# Reshaping a minibinder against a Helicobacter bilis NYN domain-containing protein

The surface covered by this binder had two parts: the exposed edge of a β-sheet, with backbone groups free to pair with another strand, and a neighbouring helical patch of mixed hydrophobic and charged side chains. It belonged to an NYN domain-containing protein from Helicobacter bilis. The 63-residue minibinder met it with a short strand and two helices. Every structure and binding effect here was computed, and none was measured.

Target sequence: MAVKRPRVAIVFDSENNAAQTRQRITTSMERVLRHGNVVLKAAFGFASKRLQQTYREYGITNYSRNGRIDTQKNIADMRICKYAKEHYREFDCLVIVSDDNDFTPLLTFLKEKGKRVVVYGTQKVGRMLLCESNEYYELRKVCQ

Starting binder: QEEELVVISREDMEKLARQYRAIKKVSDDPEKAARLEERFARERARIFERARRRAEEEEAAAQ

In silico complex, binder last:
């Protein structure tokens, strides 16, 4: 009997440095396939036209808006948490692309629901987020 | 190639998580907590530096 592959959701925090280049999005989408079958792909927060085009290329649902700079920081975090809490029954593993410690309670919640939590971040990843995650991968910045 | 990632091993992740939890358990003793935080910072730096060095070595070997 074949073992069923985990269902994977990946969410991008578009306002965090971990998710602000095409290369980091591309690397994330290549690595995420190693975790299982990707069933949800979503991005939140303000995203440049270049990032929006990259999201379309990978079939990532872009929940970004014409964002207001004065409200960007906390609204994206809240929407990511709401999205994950609304959809957790649809996945076994969450990959979050962000350095932000503010997602730490979300990881705790998902682990209590039996989910695996993975962080794709940078060398500046928050220690709380790092230590709450089941797996961590650093997305290196590649200069042109 | 795939050298755009730095992978932290599961053993190293668990080590960091244990040290972080130890800091939280002594939050009522600031001097002890500060010593444990310094230990954590050193261990994190060592682990990440090794992982980055390995990724750089793999990148160099692929060229």
């Amino acid at each position: 009997m074949a073992v069923k592959r985990p269902r994977v959701a990946i969410v991008f925090d578009s306002e965090n440095n971990a998710a602000q280049t095409r290369q980091r999005i591309t690397t994330s989408m290549e690595r995420v396939l190693r975790h299982g079958n990707v069933v949800l792909k979503a991005a939140f927060g303000f995203a440049s036209k270049r990032l929006q085009q990259t999201y379309r290329e990978y079939g990532i649902t872009n929940y970004s808006r014409n964002g207001r700079i004065d409200t960007q920081k906390n609204i994206a975090d809240m929407r990511i948490c709401k999205y994950a809490k609304e959809h957790y029954r649809e996945f076994d593993c969450l990959v979050i692309v962000s350095d932000d410690n503010d997602f730490t309670p979300l990881l705790t919640f998902l682990k209590e629901k039996g989910k695996r939590v993975v962080v794709y971040g940078t060398q500046k990843v928050g220690r709380m987020l790092l230590c709450e995650s089941n797996e961590y991968y650093e997305l290196r910045k590649v200069c042109q | 190639q795939e050298e755009e990632l730095v992978v932290i091993s599961r053993e190293d992740m668990e080590k960091l998580a244990r040290q972080y939890r130890a800091i939280k358990k002594v939050s009522d003793d600031p001097e002890k907590a500060a010593r444990l935080e310094e230990r954590f910072a050193r261990e994190r730096a060592r682990i990440f530096e090794r992982a980055r060095r390995r990724a750089e070595e793999e990148e160099a070997a692929a060229q």

At the outset, binder Glu4 and Val6 paired through their backbones with target Arg140 and Glu138. The binder's Met13 and Phe48 rested against target Leu130 and Tyr136, while its Glu37, Arg52 and Glu56 formed salt bridges with target Arg127, Glu138 and Arg140, respectively. Each binder mutant was made from the current lead, the best design up to that point, and compared with it.

## E3V + V7P

E3V + V7P was predicted to boost binding greatly. Binder Glu3 had only grazed target Arg140, whereas valine nestled among target Gln23, Arg24, Thr27 and Leu139, with a backbone hydrogen bond to Thr27. Binder Pro7 lay against target Tyr137, as valine had. Hydrophobic burial and a stiffer backbone may both have contributed. This mutant became the current lead.

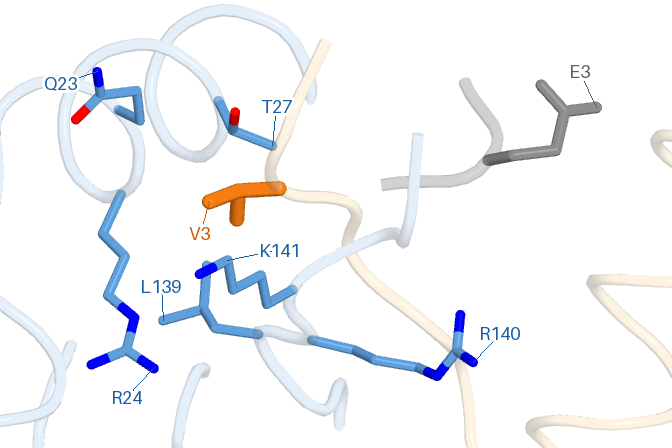
E3V, with the old binder overlaid on the new pose, shows the old side chain in gray, the new in orange, and target residues including Gln23, Arg24, Thr27 and Leu139 in blue. These views use one predicted model apiece and draw its polar contacts as dashes; the text follows the consensus of the predictions, so the two can differ.

## E2I

With E2I, predicted binding was essentially unchanged. Isoleucine kept the backbone pairing with target Val142 and added side-chain contact there, but gave up glutamate's hydrogen bond to target Gln144. The gain and loss may have cancelled, and the current lead stayed.

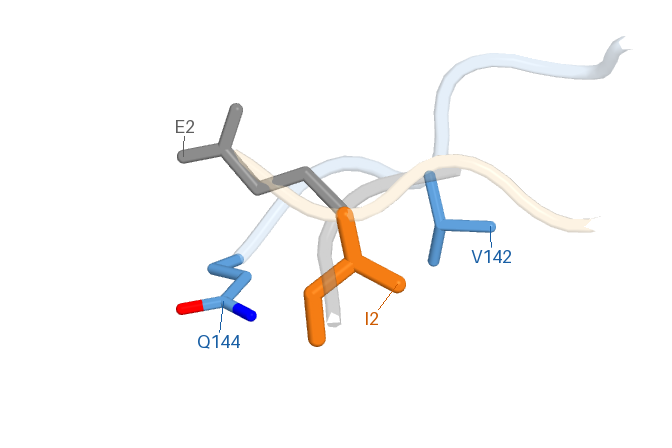
E2I is shown beside target Val142 and Gln144.

## Y20N

Computed binding went up with Y20N. Asparagine touched target Arg127 and Cys131, as tyrosine had, and added a hydrogen bond to Arg127. Binder Ile23 also reached that arginine. A compact hydrogen-bond acceptor plausibly suited the charged side chain better than a bulky ring did. The mutation was carried forward.

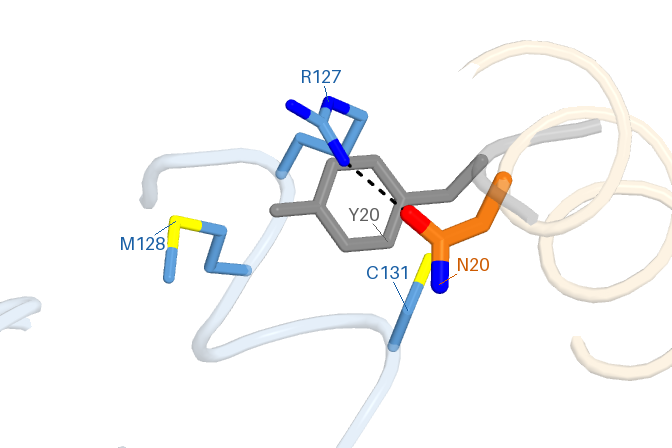
Y20N appears with target Arg127, Met128 and Cys131.

## R52K

R52K was expected to hurt binding. In the binder's second helix, lysine still touched target Arg140 but lacked arginine's salt bridge to target Glu138, so keeping the charge did not keep the interaction. Binder Asn20 also lost packing against target Arg127. Which loss mattered, if either, was unclear, and arginine was retained.

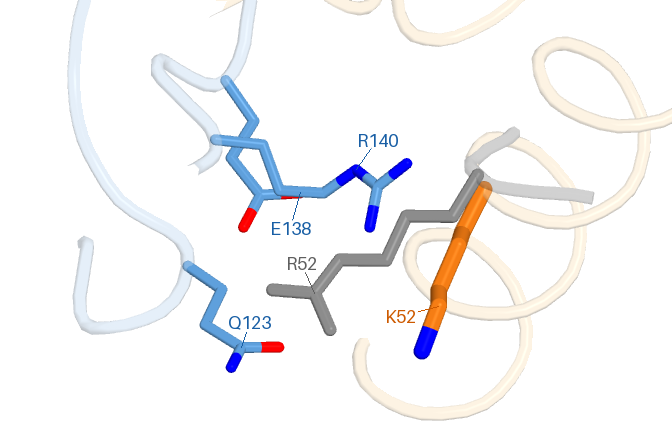
R52K is drawn with target Gln123, Glu138 and Arg140.

## E4L + F40Y

Predicted binding was reduced by E4L + F40Y. Binder Leu4 preserved the backbone pairing with target Arg140 but lost glutamate's salt bridge to it. In the second helix, binder Tyr40 had no stable partner, whereas phenylalanine had leaned on target Arg127 and Cys131. Either change could have been responsible, and the pair was dropped.

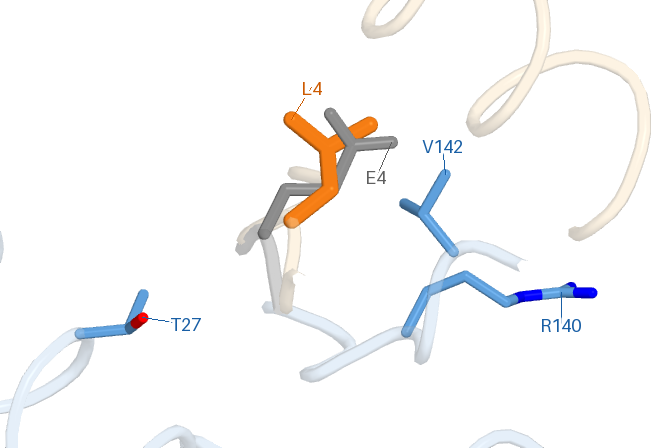
E4L is shown near target Thr27, Arg140 and Val142.

## E2I + L5A + M13L + F40Y

E2I + L5A + M13L + F40Y was expected to help binding. On the binder's strand, Ile2 lay against target Val142 and Gln144. The smaller Ala5 kept target Arg31 and Tyr137 while releasing Thr27, Tyr120 and Leu139. In the first helix, binder Leu13 added target Glu135 to methionine's partners, Leu130 and Tyr136.

This time binder Tyr40 held on to target Arg127 and Cys131, suggesting that its fit depended on its surroundings. No single mutation could take the credit, and all four entered the current lead.

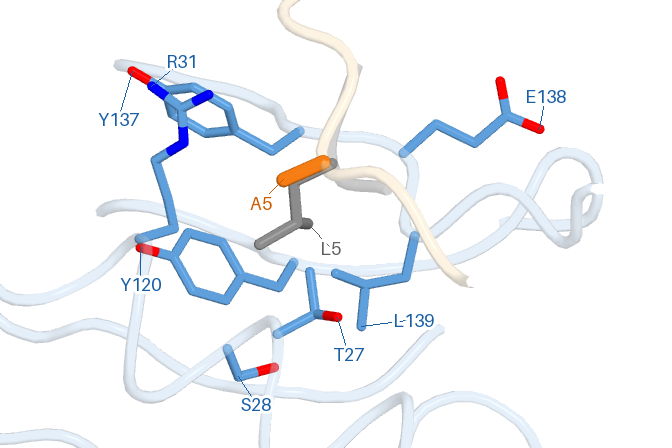
L5A appears among target residues including Thr27, Arg31, Tyr120, Tyr137 and Leu139.

## I2L + L16M + I23L + E56P

Computed binding went down with I2L + L16M + I23L + E56P. Binder Met16 gained a firmer contact with target Leu130, and Leu23 still met target Arg127. However, binder Leu2 kept only its backbone pairing, and Pro56 lost the salt bridge to target Arg140. Proline, lacking an amide hydrogen, may also have disturbed the second helix. None was kept.

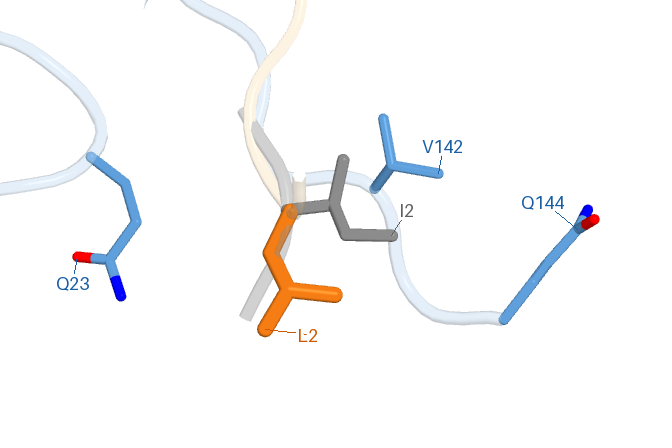
I2L is drawn beside target Gln23, Val142 and Gln144.

## A5F + V6F + P7L + E37Q

A5F + V6F + P7L + E37Q was predicted to diminish binding sharply. The complex could not be modelled reliably, leaving the new contacts unknown. Three larger side chains may have crowded the strand where it had met target Arg31, Tyr137 and Arg140, and binder Gln37 lacked the charge that had paired with target Arg127. The mutant was discarded.

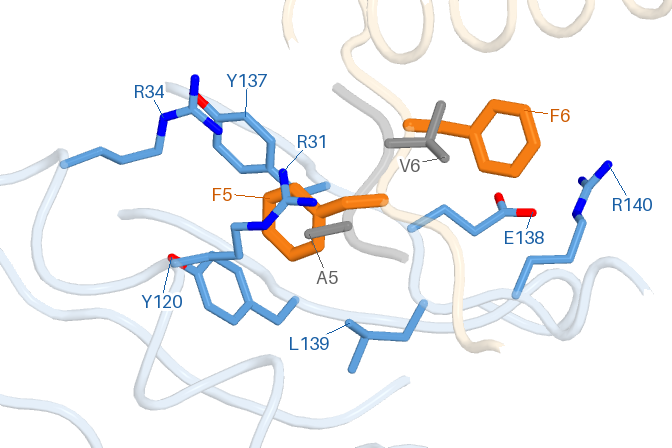
A5F + V6F is shown with target residues including Arg31, Tyr137, Glu138 and Arg140.

## I8M

I8M was predicted to be harmful. Just beyond the binder's strand, methionine preserved both backbone and side-chain contact with target Tyr136. Elsewhere, though, binder Leu13 lost that tyrosine, and binder Tyr40 lost target Arg127 and Cys131. The branched, less flexible isoleucine perhaps seated the helices better, and it stayed.

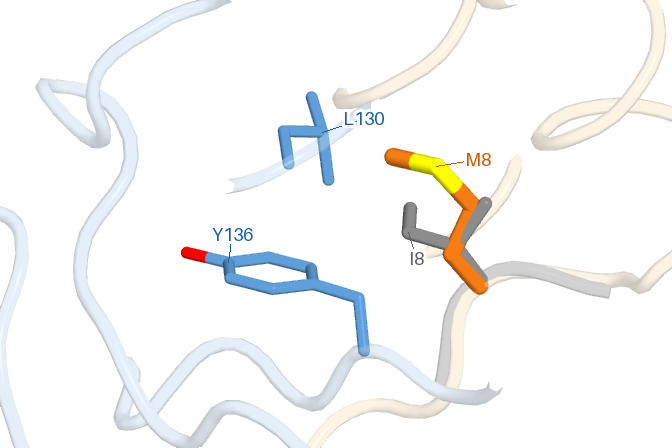
I8M appears next to target Leu130 and Tyr136.

## E4L + R52G

E4L + R52G left predicted binding about the same. Binder Leu4 reproduced glutamate's contacts, while Gly52 surrendered the hydrogen bond to target Gln123 and the salt bridge to target Glu138. That bridge was apparently dispensable here. The contacts did not explain why glycine was tolerated when lysine, in an earlier lead, was not. Neither mutation was adopted.

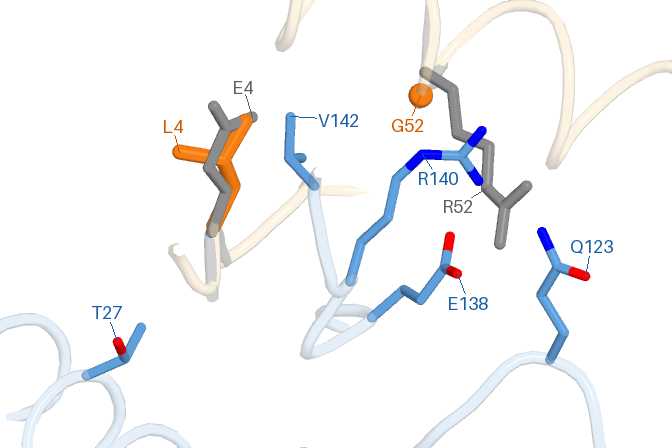
E4L + R52G is drawn with target Thr27, Gln123, Glu138, Arg140 and Val142.

## E4W + R10H + A17I + E56Y

Computed binding held roughly steady with E4W + R10H + A17I + E56Y. Binder Trp4 maintained the strand pairing, His10 removed a positive charge near target Arg116, and Ile17 settled against target Cys131. Binder Tyr56, meanwhile, forfeited the salt bridge to target Arg140. These effects may have offset one another, and the current lead stood.

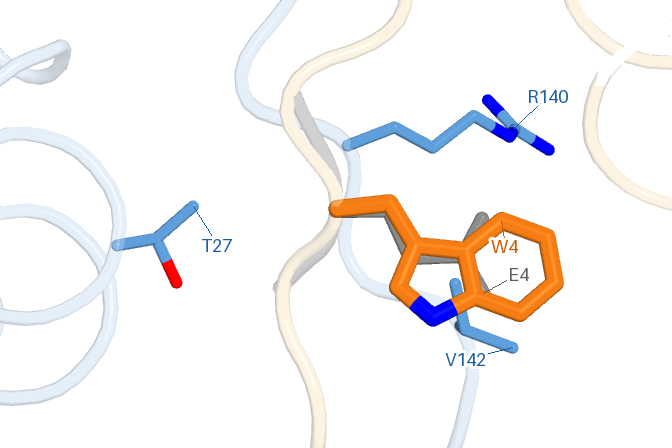
E4W is shown alongside target Thr27, Arg140 and Val142.

## L13T + R52V

Predicted binding was greatly reduced by L13T + R52V. Binder Leu13 had spanned target Leu130, Glu135 and Tyr136, but the shorter, more polar threonine reached only Leu130. Binder Val52 made no lasting contact, and the binder shifted on the target. Since glycine had been tolerated at position 52, suspicion fell more on L13T, though it was not isolated. Both were set aside.

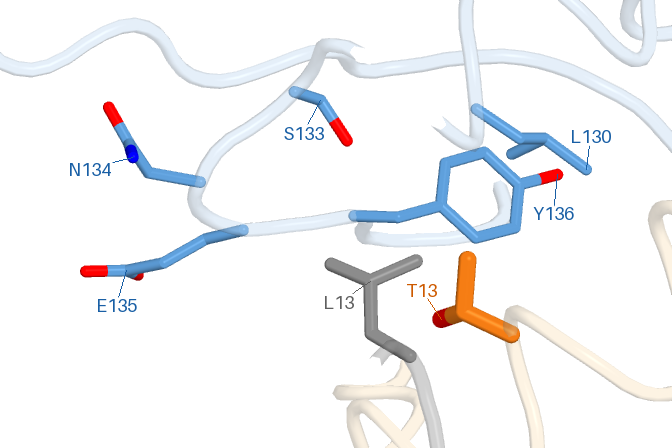
L13T appears with target residues including Leu130, Glu135 and Tyr136.

## E4L

On its own, E4L was predicted to be harmless, with no real gain. Leucine, like glutamate, paired with the backbone of target Arg140 and touched target Val142. In this lead, binder position 4 seemed to work mainly through its backbone. Glutamate remained.

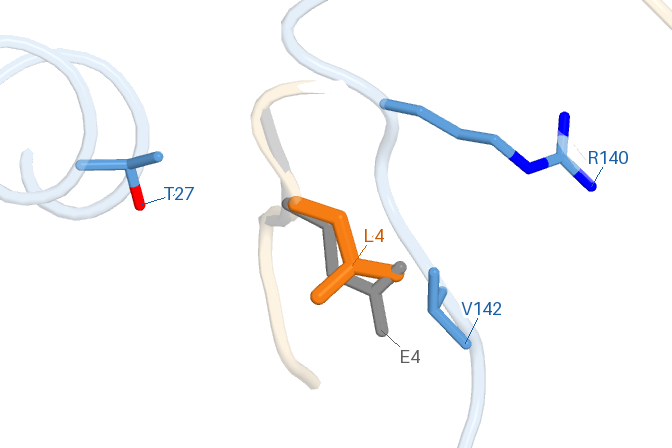
E4L is drawn near target Thr27, Arg140 and Val142.

## V3Q + V6E + I8Y + A17L

With V3Q + V6E + I8Y + A17L, computed binding went down steeply. Binder Gln3 left valine's niche and bonded to target Arg116 and Asn134. The pose moved, and the strand lost its pairing with target Arg140 and Val142.

Binder Glu6 gained a salt bridge to target Arg31, Tyr8 a hydrogen bond to target Glu138, and Leu17 closer contact with target Cys131. These apparently could not make up for the displaced strand, and the mutant went no further.

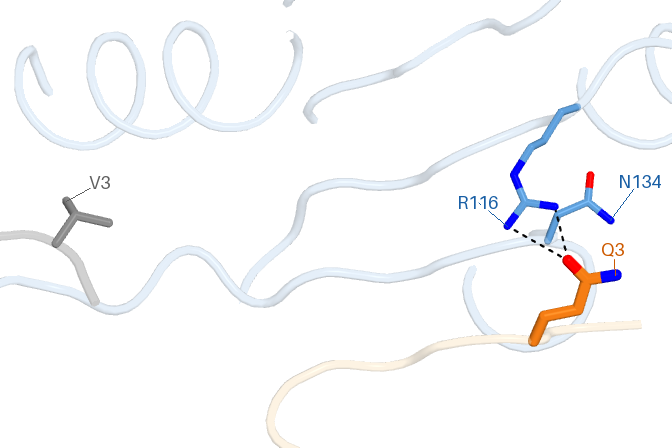
V3Q is shown with target Arg116 and Asn134, the old binder overlaid on the new pose.

## E4L + P7V

E4L + P7V was expected to hurt binding. Both positions kept their contacts, yet binder Ile23 and Tyr40 came away from target Arg127, and Tyr40 from target Cys131 too. Because E4L alone had been neutral, the return to valine was the likelier cause. Proline's ring may have restrained the backbone in a way that positioned the helices. The current lead was retained.

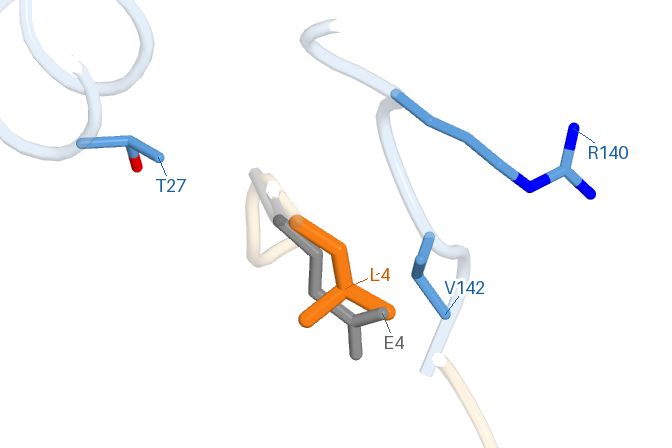
E4L appears beside target Thr27, Arg140 and Val142.

## I2Y + I8R + E37K + R52Q

I2Y + I8R + E37K + R52Q was predicted to be very harmful. No trustworthy arrangement of the complex emerged, so any explanation was tentative. Binder Arg8 put a charge where isoleucine had met target Tyr136, and Lys37 could have repelled target Arg127. The binder's former contacts at positions 2 and 52 were also at risk. Nothing was carried forward.

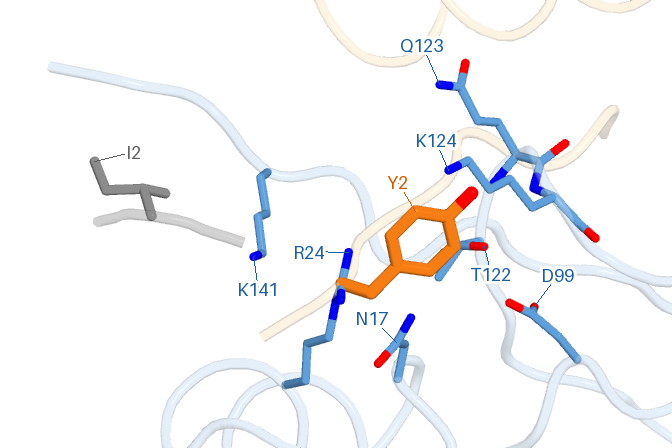
I2Y, with the mutant overlaid on the earlier design's pose, is shown with target residues including Arg24, Gln123 and Lys141.

## E4L + N20E

Predicted binding was about unchanged by E4L + N20E. Binder Leu4 again kept the strand contacts, while Glu20 replaced asparagine's hydrogen bond to target Arg127 with a salt bridge. Either an amide or a carboxylate seemed able to partner that arginine. The current lead stayed in place.

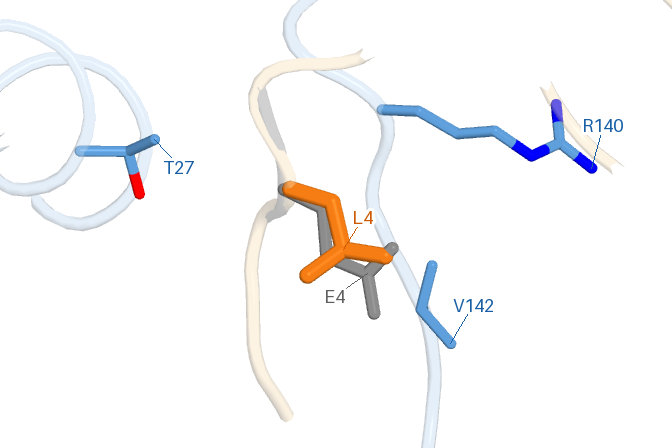
E4L is shown with target Thr27, Arg140 and Val142.

## Q1D + I2L + E4S + L13T

Q1D + I2L + E4S + L13T was predicted to diminish binding markedly. Binder Asp1 scarcely reached target Lys141, and Leu2 and Ser4 kept their backbone pairing but lost side-chain contact with target Val142. Binder Thr13 merely brushed target Leu130 and Ser133. Thinner packing in several places probably added up, and the mutant was rejected.

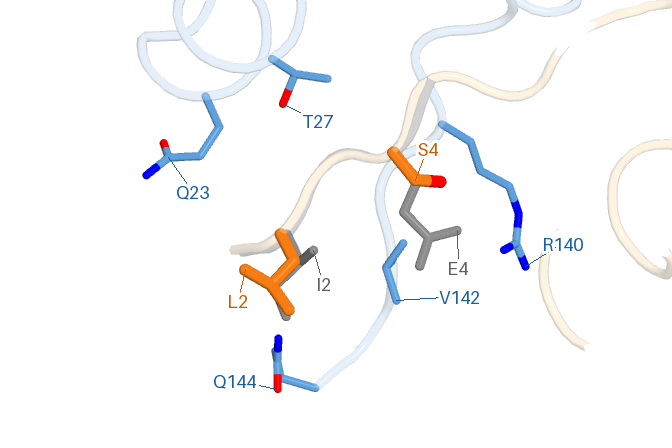
I2L + E4S is drawn with target Gln23, Thr27, Arg140, Val142 and Gln144.

## E2I + E3V + L5A + V7P + M13L + Y20N + F40Y

The best design overall carried these seven mutations. Its predicted binding was greatly improved over the start, and its interface was modelled with confidence.

Final binder: QIVEAVPISREDLEKLARQNRAIKKVSDDPEKAARLEERYARERARIFERARRRAEEEEAAAQ

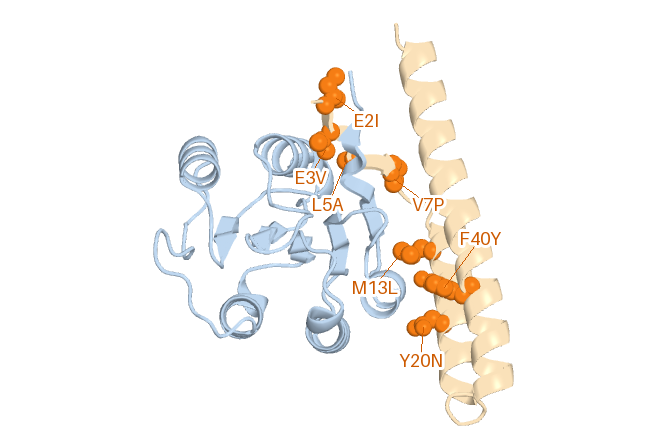
The whole final complex shows the target in pale blue and the binder in pale orange, with side chains that differ from the start as orange spheres.

So what did this target want? The predictions favored a binder strand whose positions 2, 4, 6 and 8 paired with the backbone of target Val142, Arg140, Glu138 and Tyr136. Along it, they favored a compact hydrophobic residue at binder position 3, proline at 7 and isoleucine at 8, while position 4 could accept quite different side chains.

On the helices, they favored a hydrophobic residue such as leucine at binder position 13, against target Leu130 and Tyr136, and asparagine or glutamate at 20, facing target Arg127. The best design also surrounded that arginine with its Ile23, Glu37 and Tyr40. Binder Arg52 was preferred to lysine, although its salt bridge did not appear essential.

The largest predicted losses all came from combined mutations, so the warnings were less specific. They argued against added bulk at binder positions 5 to 7, polar replacements at 3, 8 or 13, and removing the negative charge at 37.